Interface chemistry of nanobody variants against a Sphingomonadaceae DUF6950 protein

The site considered here, on a DUF6950 domain-containing protein from Sphingomonadaceae, mixes nonpolar side chains with acidic and basic ones across helices and loops. A binder must cover the nonpolar surface while compensating any charged groups that it shields from water. All structures and binding outcomes below are computational predictions, and none comes from an assay.

Target sequence: MIARRPDWEVRLSAYLAERFDAIVFEWGASDCALYTADAVLAMTDADIAARFRGKYSTAAGSAKALRKYGAGTLKDTFDTLLPPKPVGYARRGDVVMHDGAVGICIGADALFMRLPEAGPGLERIPRPDWSHAWSVG

Starting nanobody: QWQLVESGGGLVQAGGSLRLSCTASGFTVSKYVIGWYRQTAGNEREWVAFITFSGSISYADSVKGRFTISRDNAKNTVYLQMNSLKPEDTAVYYCATFVTVRGKGTDYWGQGTPVTVSS

Predicted complex (target, then binder):
Amino acid sequence: MIARRPDWEVRLSAYLAERFDAIVFEWGASDCALYTADAVLAMTDADIAARFRGKYSTAAGSAKALRKYGAGTLKDTFDTLLPPKPVGYARRGDVVMHDGAVGICIGADALFMRLPEAGPGLERIPRPDWSHAWSVG
Amino acid sequence: QWQLVESGGGLVQAGGSLRLSCTASGFTVSKYVIGWYRQTAGNEREWVAFITFSGSISYADSVKGRFTISRDNAKNTVYLQMNSLKPEDTAVYYCATFVTVRGKGTDYWGQGTPVTVSS
Repeated sequence: MIARRPDWEVRLSAYLAERFDAIVFEWGASDCALYTADAVLAMTDADIAARFRGKYSTAAGSAKALRKYGAGTLKDTFDTLLPPKPVGYARRGDVVMHDGAVGICIGADALFMRLPEAGPGLERIPRPDWSHAWSVG
Repeated sequence: QWQLVESGGGLVQAGGSLRLSCTASGFTVSKYVIGWYRQTAGNEREWVAFITFSGSISYADSVKGRFTISRDNAKNTVYLQMNSLKPEDTAVYYCATFVTVRGKGTDYWGQGTPVTVSS
């Protein structure tokens, strides 16, 4: 039932551009799931991660939060938050998974949080590497 | 307090040009996406153009080739140069920026500057 705003493309572009070179990985603030949820919020005005905010601040805490407030795993939790779709049907703004992390489809590529040791910014992952996808609106 | 103020609107004949200005206070325009929108009576605001902090630019199809967005960081101002104006460009023009942080979205809009293009 989540719908994209009429100007979702501007709002998604604004969200991603501010973060492309500068976002820093931080559990409970700007990890892969919360970065992705905030992109969905920008496009739709719906916060799919509301029940997880303020609940964890570490990697171990995130795993516990997924068991307590989610469906156990990140993949199973996203299955409860957004409609699943075949990877080949993912369009700009949809959520995709790669290597157990989630990110945002921008077309032929998707933008994912870099791991903490890799430094700030987002990285591009091409469509052949995506394992799952979900519809945003 | 973050504020955006538009100026430069007015009456112009079809085929003419106007330059709109969007001056920010309380924040630095080069750190945010700034968008231009327009609204006709009875309709929702529609996106026209935006410029990102890195300088990337996008335009709506209806204005490509006629409108140019630019930024002057020293004046903390974003411009919309509107050329080859048509009567359908008649609208109130707004500049905006949008911030999404930790589950909160905040929209910042100017008050608008009217543009009338006579045939």

Residues are numbered sequentially along each chain, without an antibody numbering scheme. All mutations are in the binder. Each variant is made from and compared with the incumbent, the best design so far, and its mutations carry forward only if it takes that place.

Variant 1 combines p.Phe53Gly in CDR2 with p.Asp107Gln in CDR3. Neither original residue has assignable contacts, because the starting design cannot be placed reliably on the target. The variant is less likely to bind, by the model. Its own placement is also uncertain, so contacts offer no explanation.

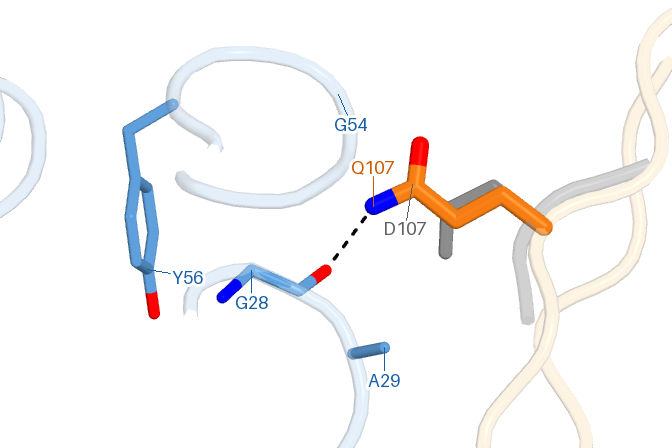
The p.Asp107Gln site, with the old binder laid onto the new pose, shows the old side chain in gray, the new in orange and target Gly28, Ala29, Gly54 and Tyr56 in blue. Throughout, dashed lines are the polar contacts of just the one model drawn; the text follows the consensus of the predictions, so the two can differ.

Variant 2 pairs p.Phe50Ser in CDR2 with p.Gly105Ser in CDR3, again with no earlier contacts to consult. The modelled interface improves greatly, and this becomes the incumbent. Ser50 grazes target Val10, while Ser105 lightly meets target Arg5, Arg11, Leu41 and Asp45. Removing a bulky ring may let the binder settle, although the two effects are not separated.

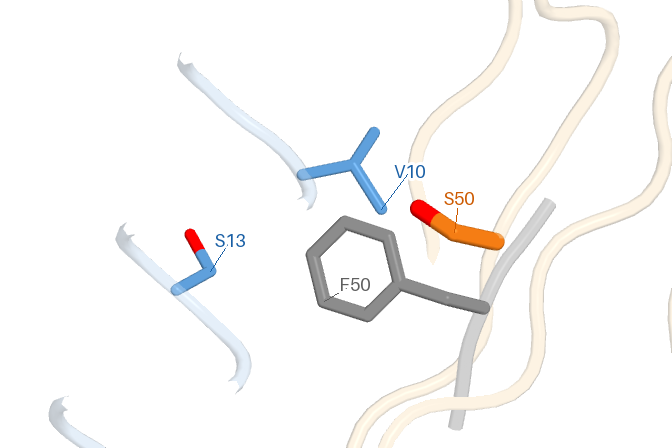
Mutation p.Phe50Ser is shown with target Val10 and Ser13.

Variant 3 carries p.Gly103Asn, at a CDR3 glycine that makes a backbone hydrogen bond with target Asp38. The change is expected to reduce affinity sharply. No dependable binding geometry remains, perhaps because that bond needs the close approach or unusual backbone angles that glycine allows.

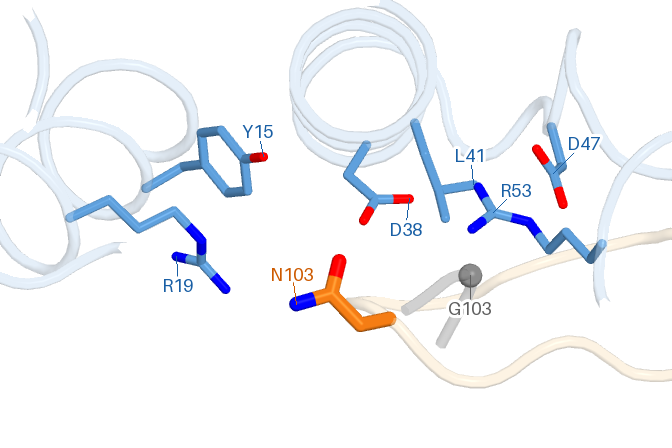
Mutation p.Gly103Asn is shown with target Asp38, Leu41, Asp47 and Arg53.

Variant 4 introduces p.Arg102Glu and p.Gly103Met in CDR3. Both original residues make backbone hydrogen bonds with target Asp38, and Arg102 forms a salt bridge with target Glu26. Binding becomes far less likely, by the model, and the binder has no reliable placement. Charge repulsion at 102, added bulk at 103, or both could be responsible.

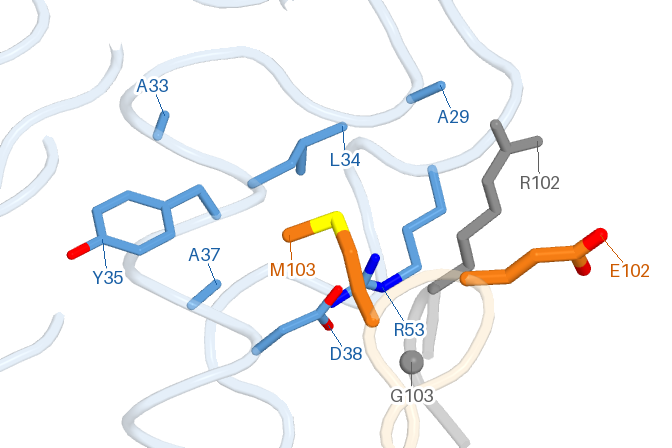
Mutations p.Arg102Glu and p.Gly103Met, laid onto the earlier design's pose, appear with target Ala29, Asp38 and Arg53.

Variant 5, p.Ser50Trp, replaces the serine that grazes target Val10. The modelled interface deteriorates severely, leaving the orientation unresolved. The large indole ring probably does not fit against this helix.

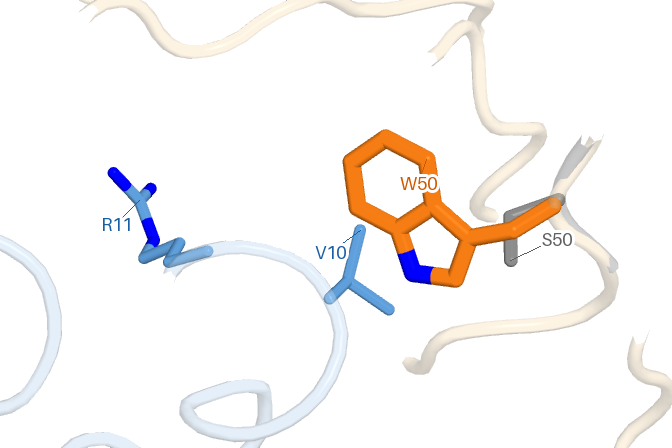
Mutation p.Ser50Trp, laid onto the earlier design's pose, appears with target Val10 and Arg11.

Variant 6 joins p.Thr100Asn and p.Lys104Tyr in CDR3. Thr100 nestles among target Tyr15, Asp38, Leu41 and Ala42 and makes a backbone hydrogen bond with target Arg19, whereas Lys104 only brushes that leucine. Predicted affinity falls steeply, and no trustworthy complex emerges. The more polar asparagine may suit threonine's largely nonpolar surroundings poorly, though the tyrosine could also contribute.

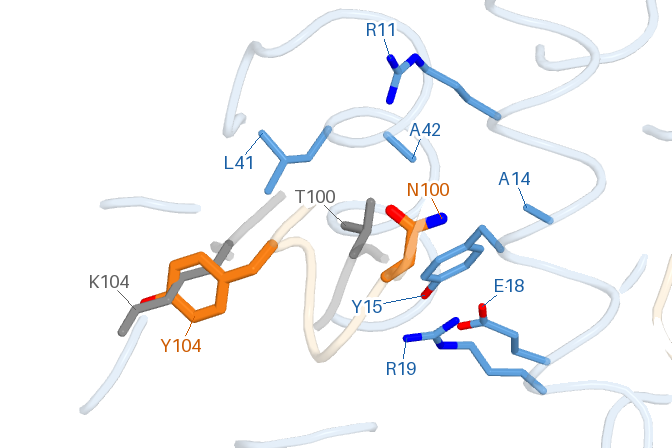
Mutations p.Thr100Asn and p.Lys104Tyr are shown with target Tyr15, Arg19, Leu41 and Ala42.

Variant 7 makes p.Phe98Trp in CDR3, where the phenyl ring lies against target Arg11. By the model, it is much less likely to bind. Its contacts cannot be assigned, but the space beside the arginine may be too tight for a larger ring.

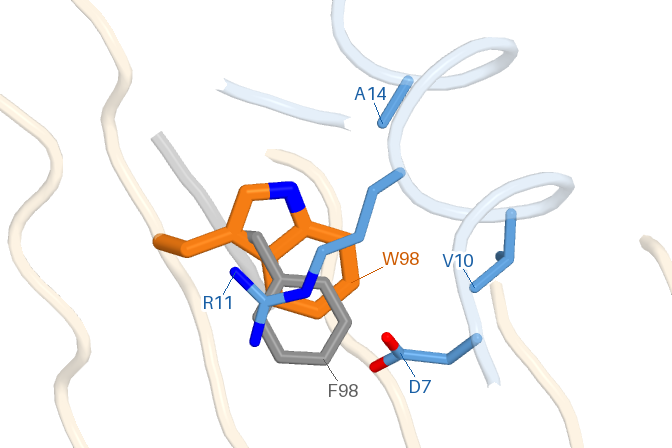
Mutation p.Phe98Trp is shown with target Asp7, Val10, Arg11 and Ala14.

Variant 8, p.Val33Ile, alters a CDR1 residue resting on target Ala14. The modelled interface is essentially unchanged, and the incumbent stays. Isoleucine meets the same alanine, so its extra carbon appears to add little.

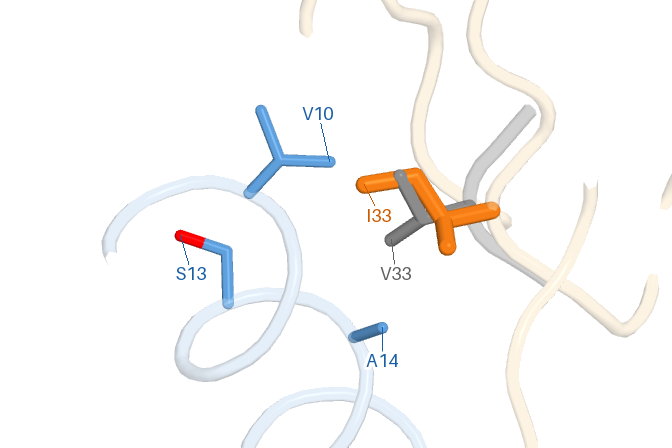
Mutation p.Val33Ile is shown with target Val10, Ser13 and Ala14.

Variant 9 applies p.Phe98Pro to the ring beside target Arg11. A large reduction in affinity is expected, and the binder finds no well-defined position. Proline removes the aromatic face and constrains the backbone. Together with the tryptophan result, this suggests a need for phenylalanine's particular size and shape.

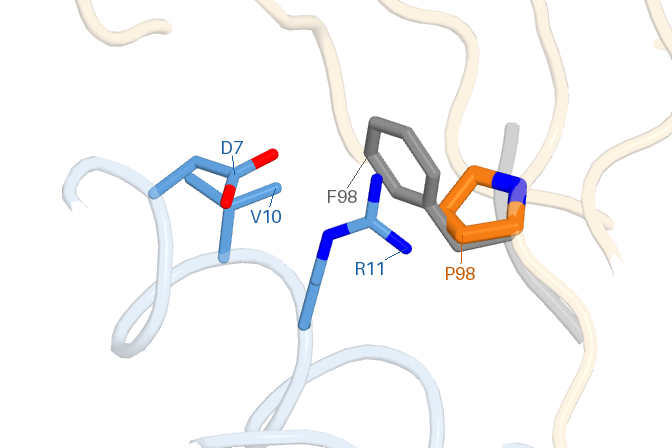
Mutation p.Phe98Pro is shown with target Asp7, Val10 and Arg11.

Variant 10 combines p.Tyr32Arg in CDR1 with p.Ser50Asn. Tyr32 leans on target Glu18, and Ser50 just reaches target Val10. The pair is expected to enhance affinity, and the variant becomes the incumbent. Arg32 keeps the glutamate contact and adds a salt bridge, while Asn50 sits more fully against the valine. Either charge pairing or a snugger fit could account for the gain.

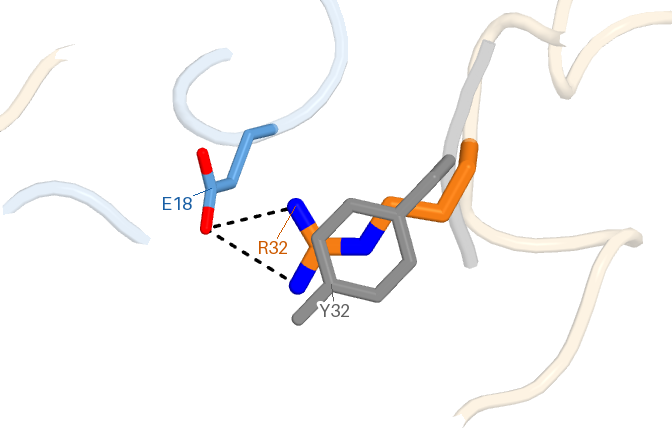
Mutation p.Tyr32Arg is shown with target Glu18.

Variant 11, p.Arg32Tyr, exchanges the arginine paired with target Glu18 while retaining binder Asn50. The modelled interface deteriorates. Tyrosine still touches the glutamate but cannot form the salt bridge, and another bridge, from binder Asp107 to target Arg5, also disappears. This isolates a benefit of Arg32, probably its positive charge.

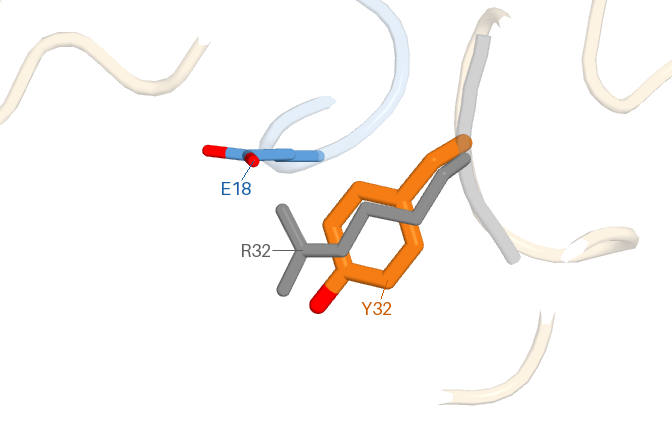
Mutation p.Arg32Tyr is shown with target Glu18.

Variant 12 introduces p.Thr100Ala at the threonine seated among target Tyr15, Asp38, Leu41 and Ala42. The model rates binding far less likely. Alanine retains only the contact with target Ala42 and the backbone hydrogen bond with target Arg19, although binder Ser105 now presses against target Leu41. The threonine side chain itself therefore seems to supply important packing.

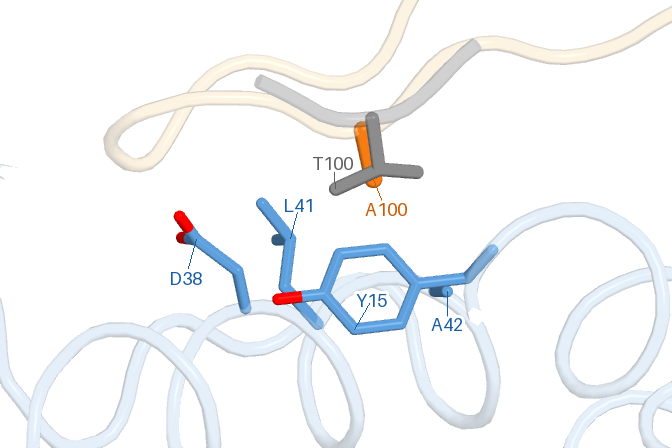
Mutation p.Thr100Ala is shown with target Tyr15, Asp38, Leu41 and Ala42.

Variant 13, p.Arg102Gly, changes the residue that pairs with target Glu26 and hydrogen-bonds with target Asp38. Expected affinity stays about level, and the incumbent is retained. The backbone bond survives, while the salt bridge goes and binder Arg32 loses packing against target Glu18. The bridge at 102 apparently contributes little, as is common when water competes for both charges.

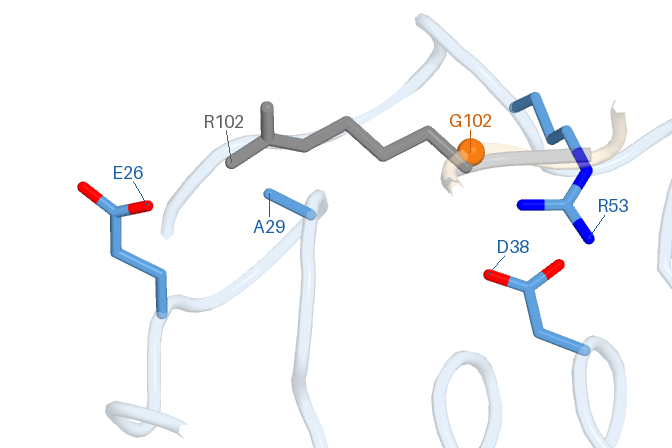
Mutation p.Arg102Gly is shown with target Glu26, Ala29, Asp38 and Arg53.

Variant 14 couples p.Val33Pro with p.Asn50Phe, at residues touching target Ala14 and Val10, respectively. The combination is expected to reduce affinity. Pro33 still meets the alanine, and Phe50 covers target Val10 and Ser13, so lost contacts do not explain the result. Backbone strain from proline or crowding by the ring is plausible.

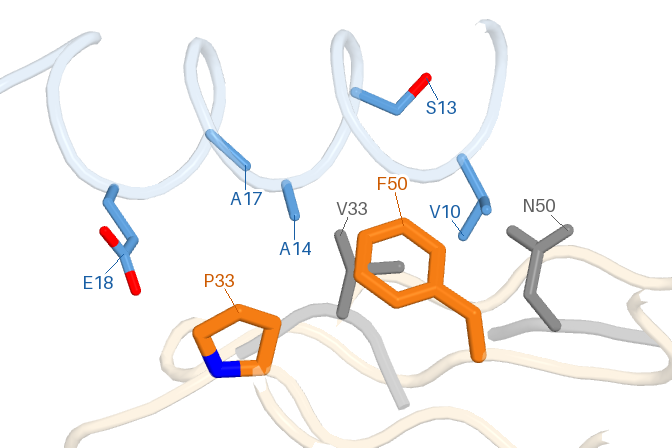
Mutations p.Val33Pro and p.Asn50Phe are shown with target Val10, Ser13 and Ala14.

Variant 15 carries p.Val101Gly in CDR3, where valine skims target Arg19 and Asp38. It is more likely to bind, by the model, and takes over as incumbent. Glycine makes the same faint contacts, and binder Thr100 no longer rests on target Asp38. The contacts leave the gain unexplained, though glycine may ease the loop's conformation.

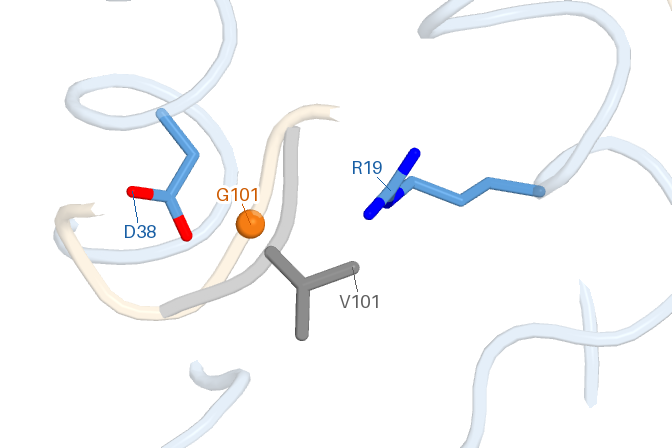
Mutation p.Val101Gly is shown with target Arg19 and Asp38.

Variant 16 brings together p.Phe53Leu and p.Gly103Arg. Phe53 lies over target Ala17, and Gly103 has its backbone hydrogen bond with target Asp38. The modelled interface deteriorates greatly. Leu53 touches target Ala17 and Glu18, and binder Val33 gains a backbone hydrogen bond with that glutamate. However, Arg103 lacks glycine's bond and abuts the like-charged target Arg53, while binder Arg102 loses its bridge to target Glu26. Position 103 is the likelier cause, given variant 3, but leucine's share is unknown.

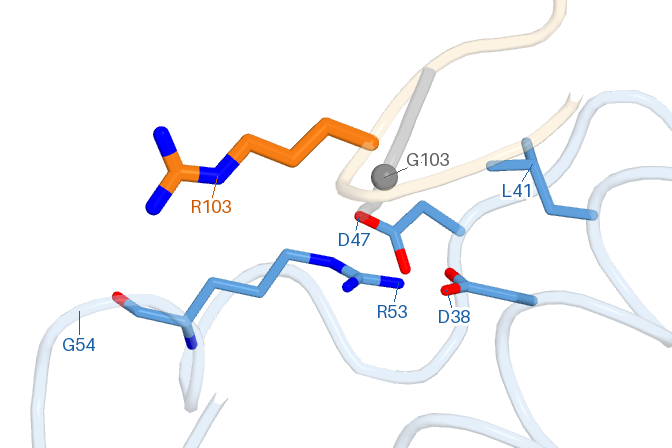
Mutation p.Gly103Arg is shown with target Asp38, Leu41, Asp47 and Arg53.

Variant 17, p.Phe53Pro, replaces the ring over target Ala17. It is expected to enhance affinity substantially and becomes the incumbent. Proline touches the same alanine, so no new partner explains the gain. Its compact ring may preserve nonpolar contact while holding CDR2 in a suitable shape.

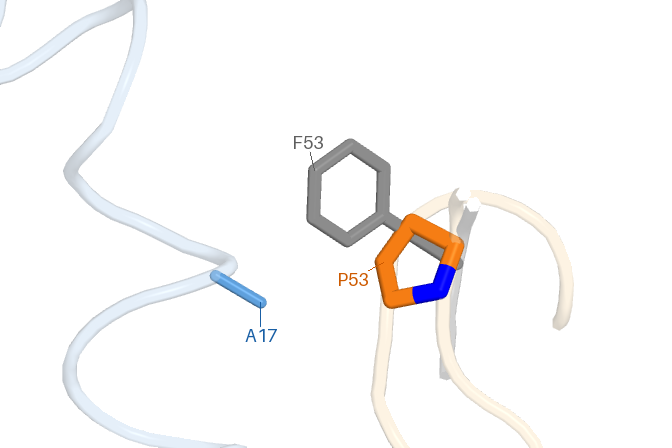
Mutation p.Phe53Pro is shown with target Ala17.

Variant 18 combines p.Pro53Ala with p.Ser105His. Pro53 rests on target Ala17, and Ser105 lightly contacts target Leu41 and Asp45. By the model, binding becomes less likely. Ala53 has no persistent contact, whereas His105 lies against target Asp45 and hydrogen-bonds with it. Losing proline may outweigh the new bond, although neither mutation is tested alone.

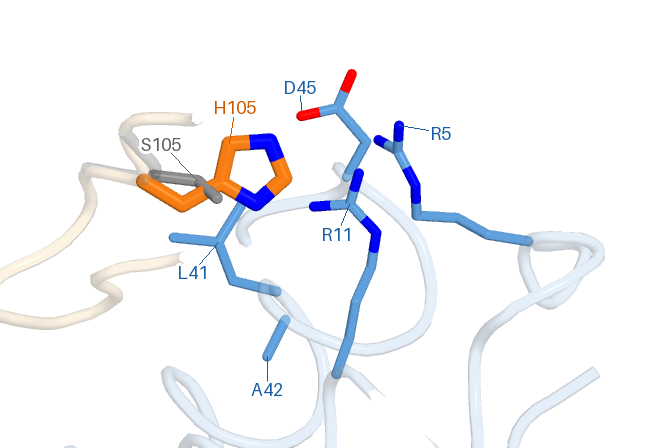
Mutation p.Ser105His is shown with target Arg5, Arg11, Leu41 and Asp45.

The best design overall is variant 17, which carries p.Tyr32Arg, p.Phe50Asn, p.Phe53Pro, p.Val101Gly and p.Gly105Ser. Its interface is predicted with confidence, and the model finds it far more likely to bind than the starting design.

Final sequence: QWQLVESGGGLVQAGGSLRLSCTASGFTVSKRVIGWYRQTAGNEREWVANITPSGSISYADSVKGRFTISRDNAKNTVYLQMNSLKPEDTAVYYCATFVTGRGKSTDYWGQGTPVTVSS

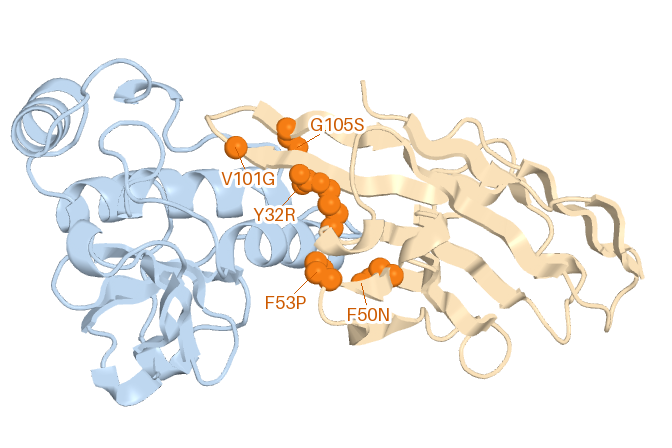
The whole final complex shows the target in pale blue and the binder in pale orange, with side chains that differ from the start as orange spheres.

The predictions favor a binder whose CDR3 fits this target closely: phenylalanine at 98 against target Arg11, threonine at 100 among target Tyr15, Leu41 and Ala42, and glycine at 103 for a backbone hydrogen bond with target Asp38. They also favor a positive side chain at 32 opposite target Glu18, proline at 53 over target Ala17, and glycine over valine at 101. A modest side chain seems to suit position 50 beside target Val10. Position 33 accepts valine or isoleucine, and 102 accepts arginine or glycine.

In the final model, binder framework residues Tyr37 and Trp47 also meet target Asp7 and Val10, respectively, and binder Asp107 forms a salt bridge with target Arg11, though no variant isolates their contributions or that of binder Ser105. The predictions disfavor large aromatic rings at 50, tryptophan or proline at 98, trimming the threonine at 100, and every side chain tried at 103.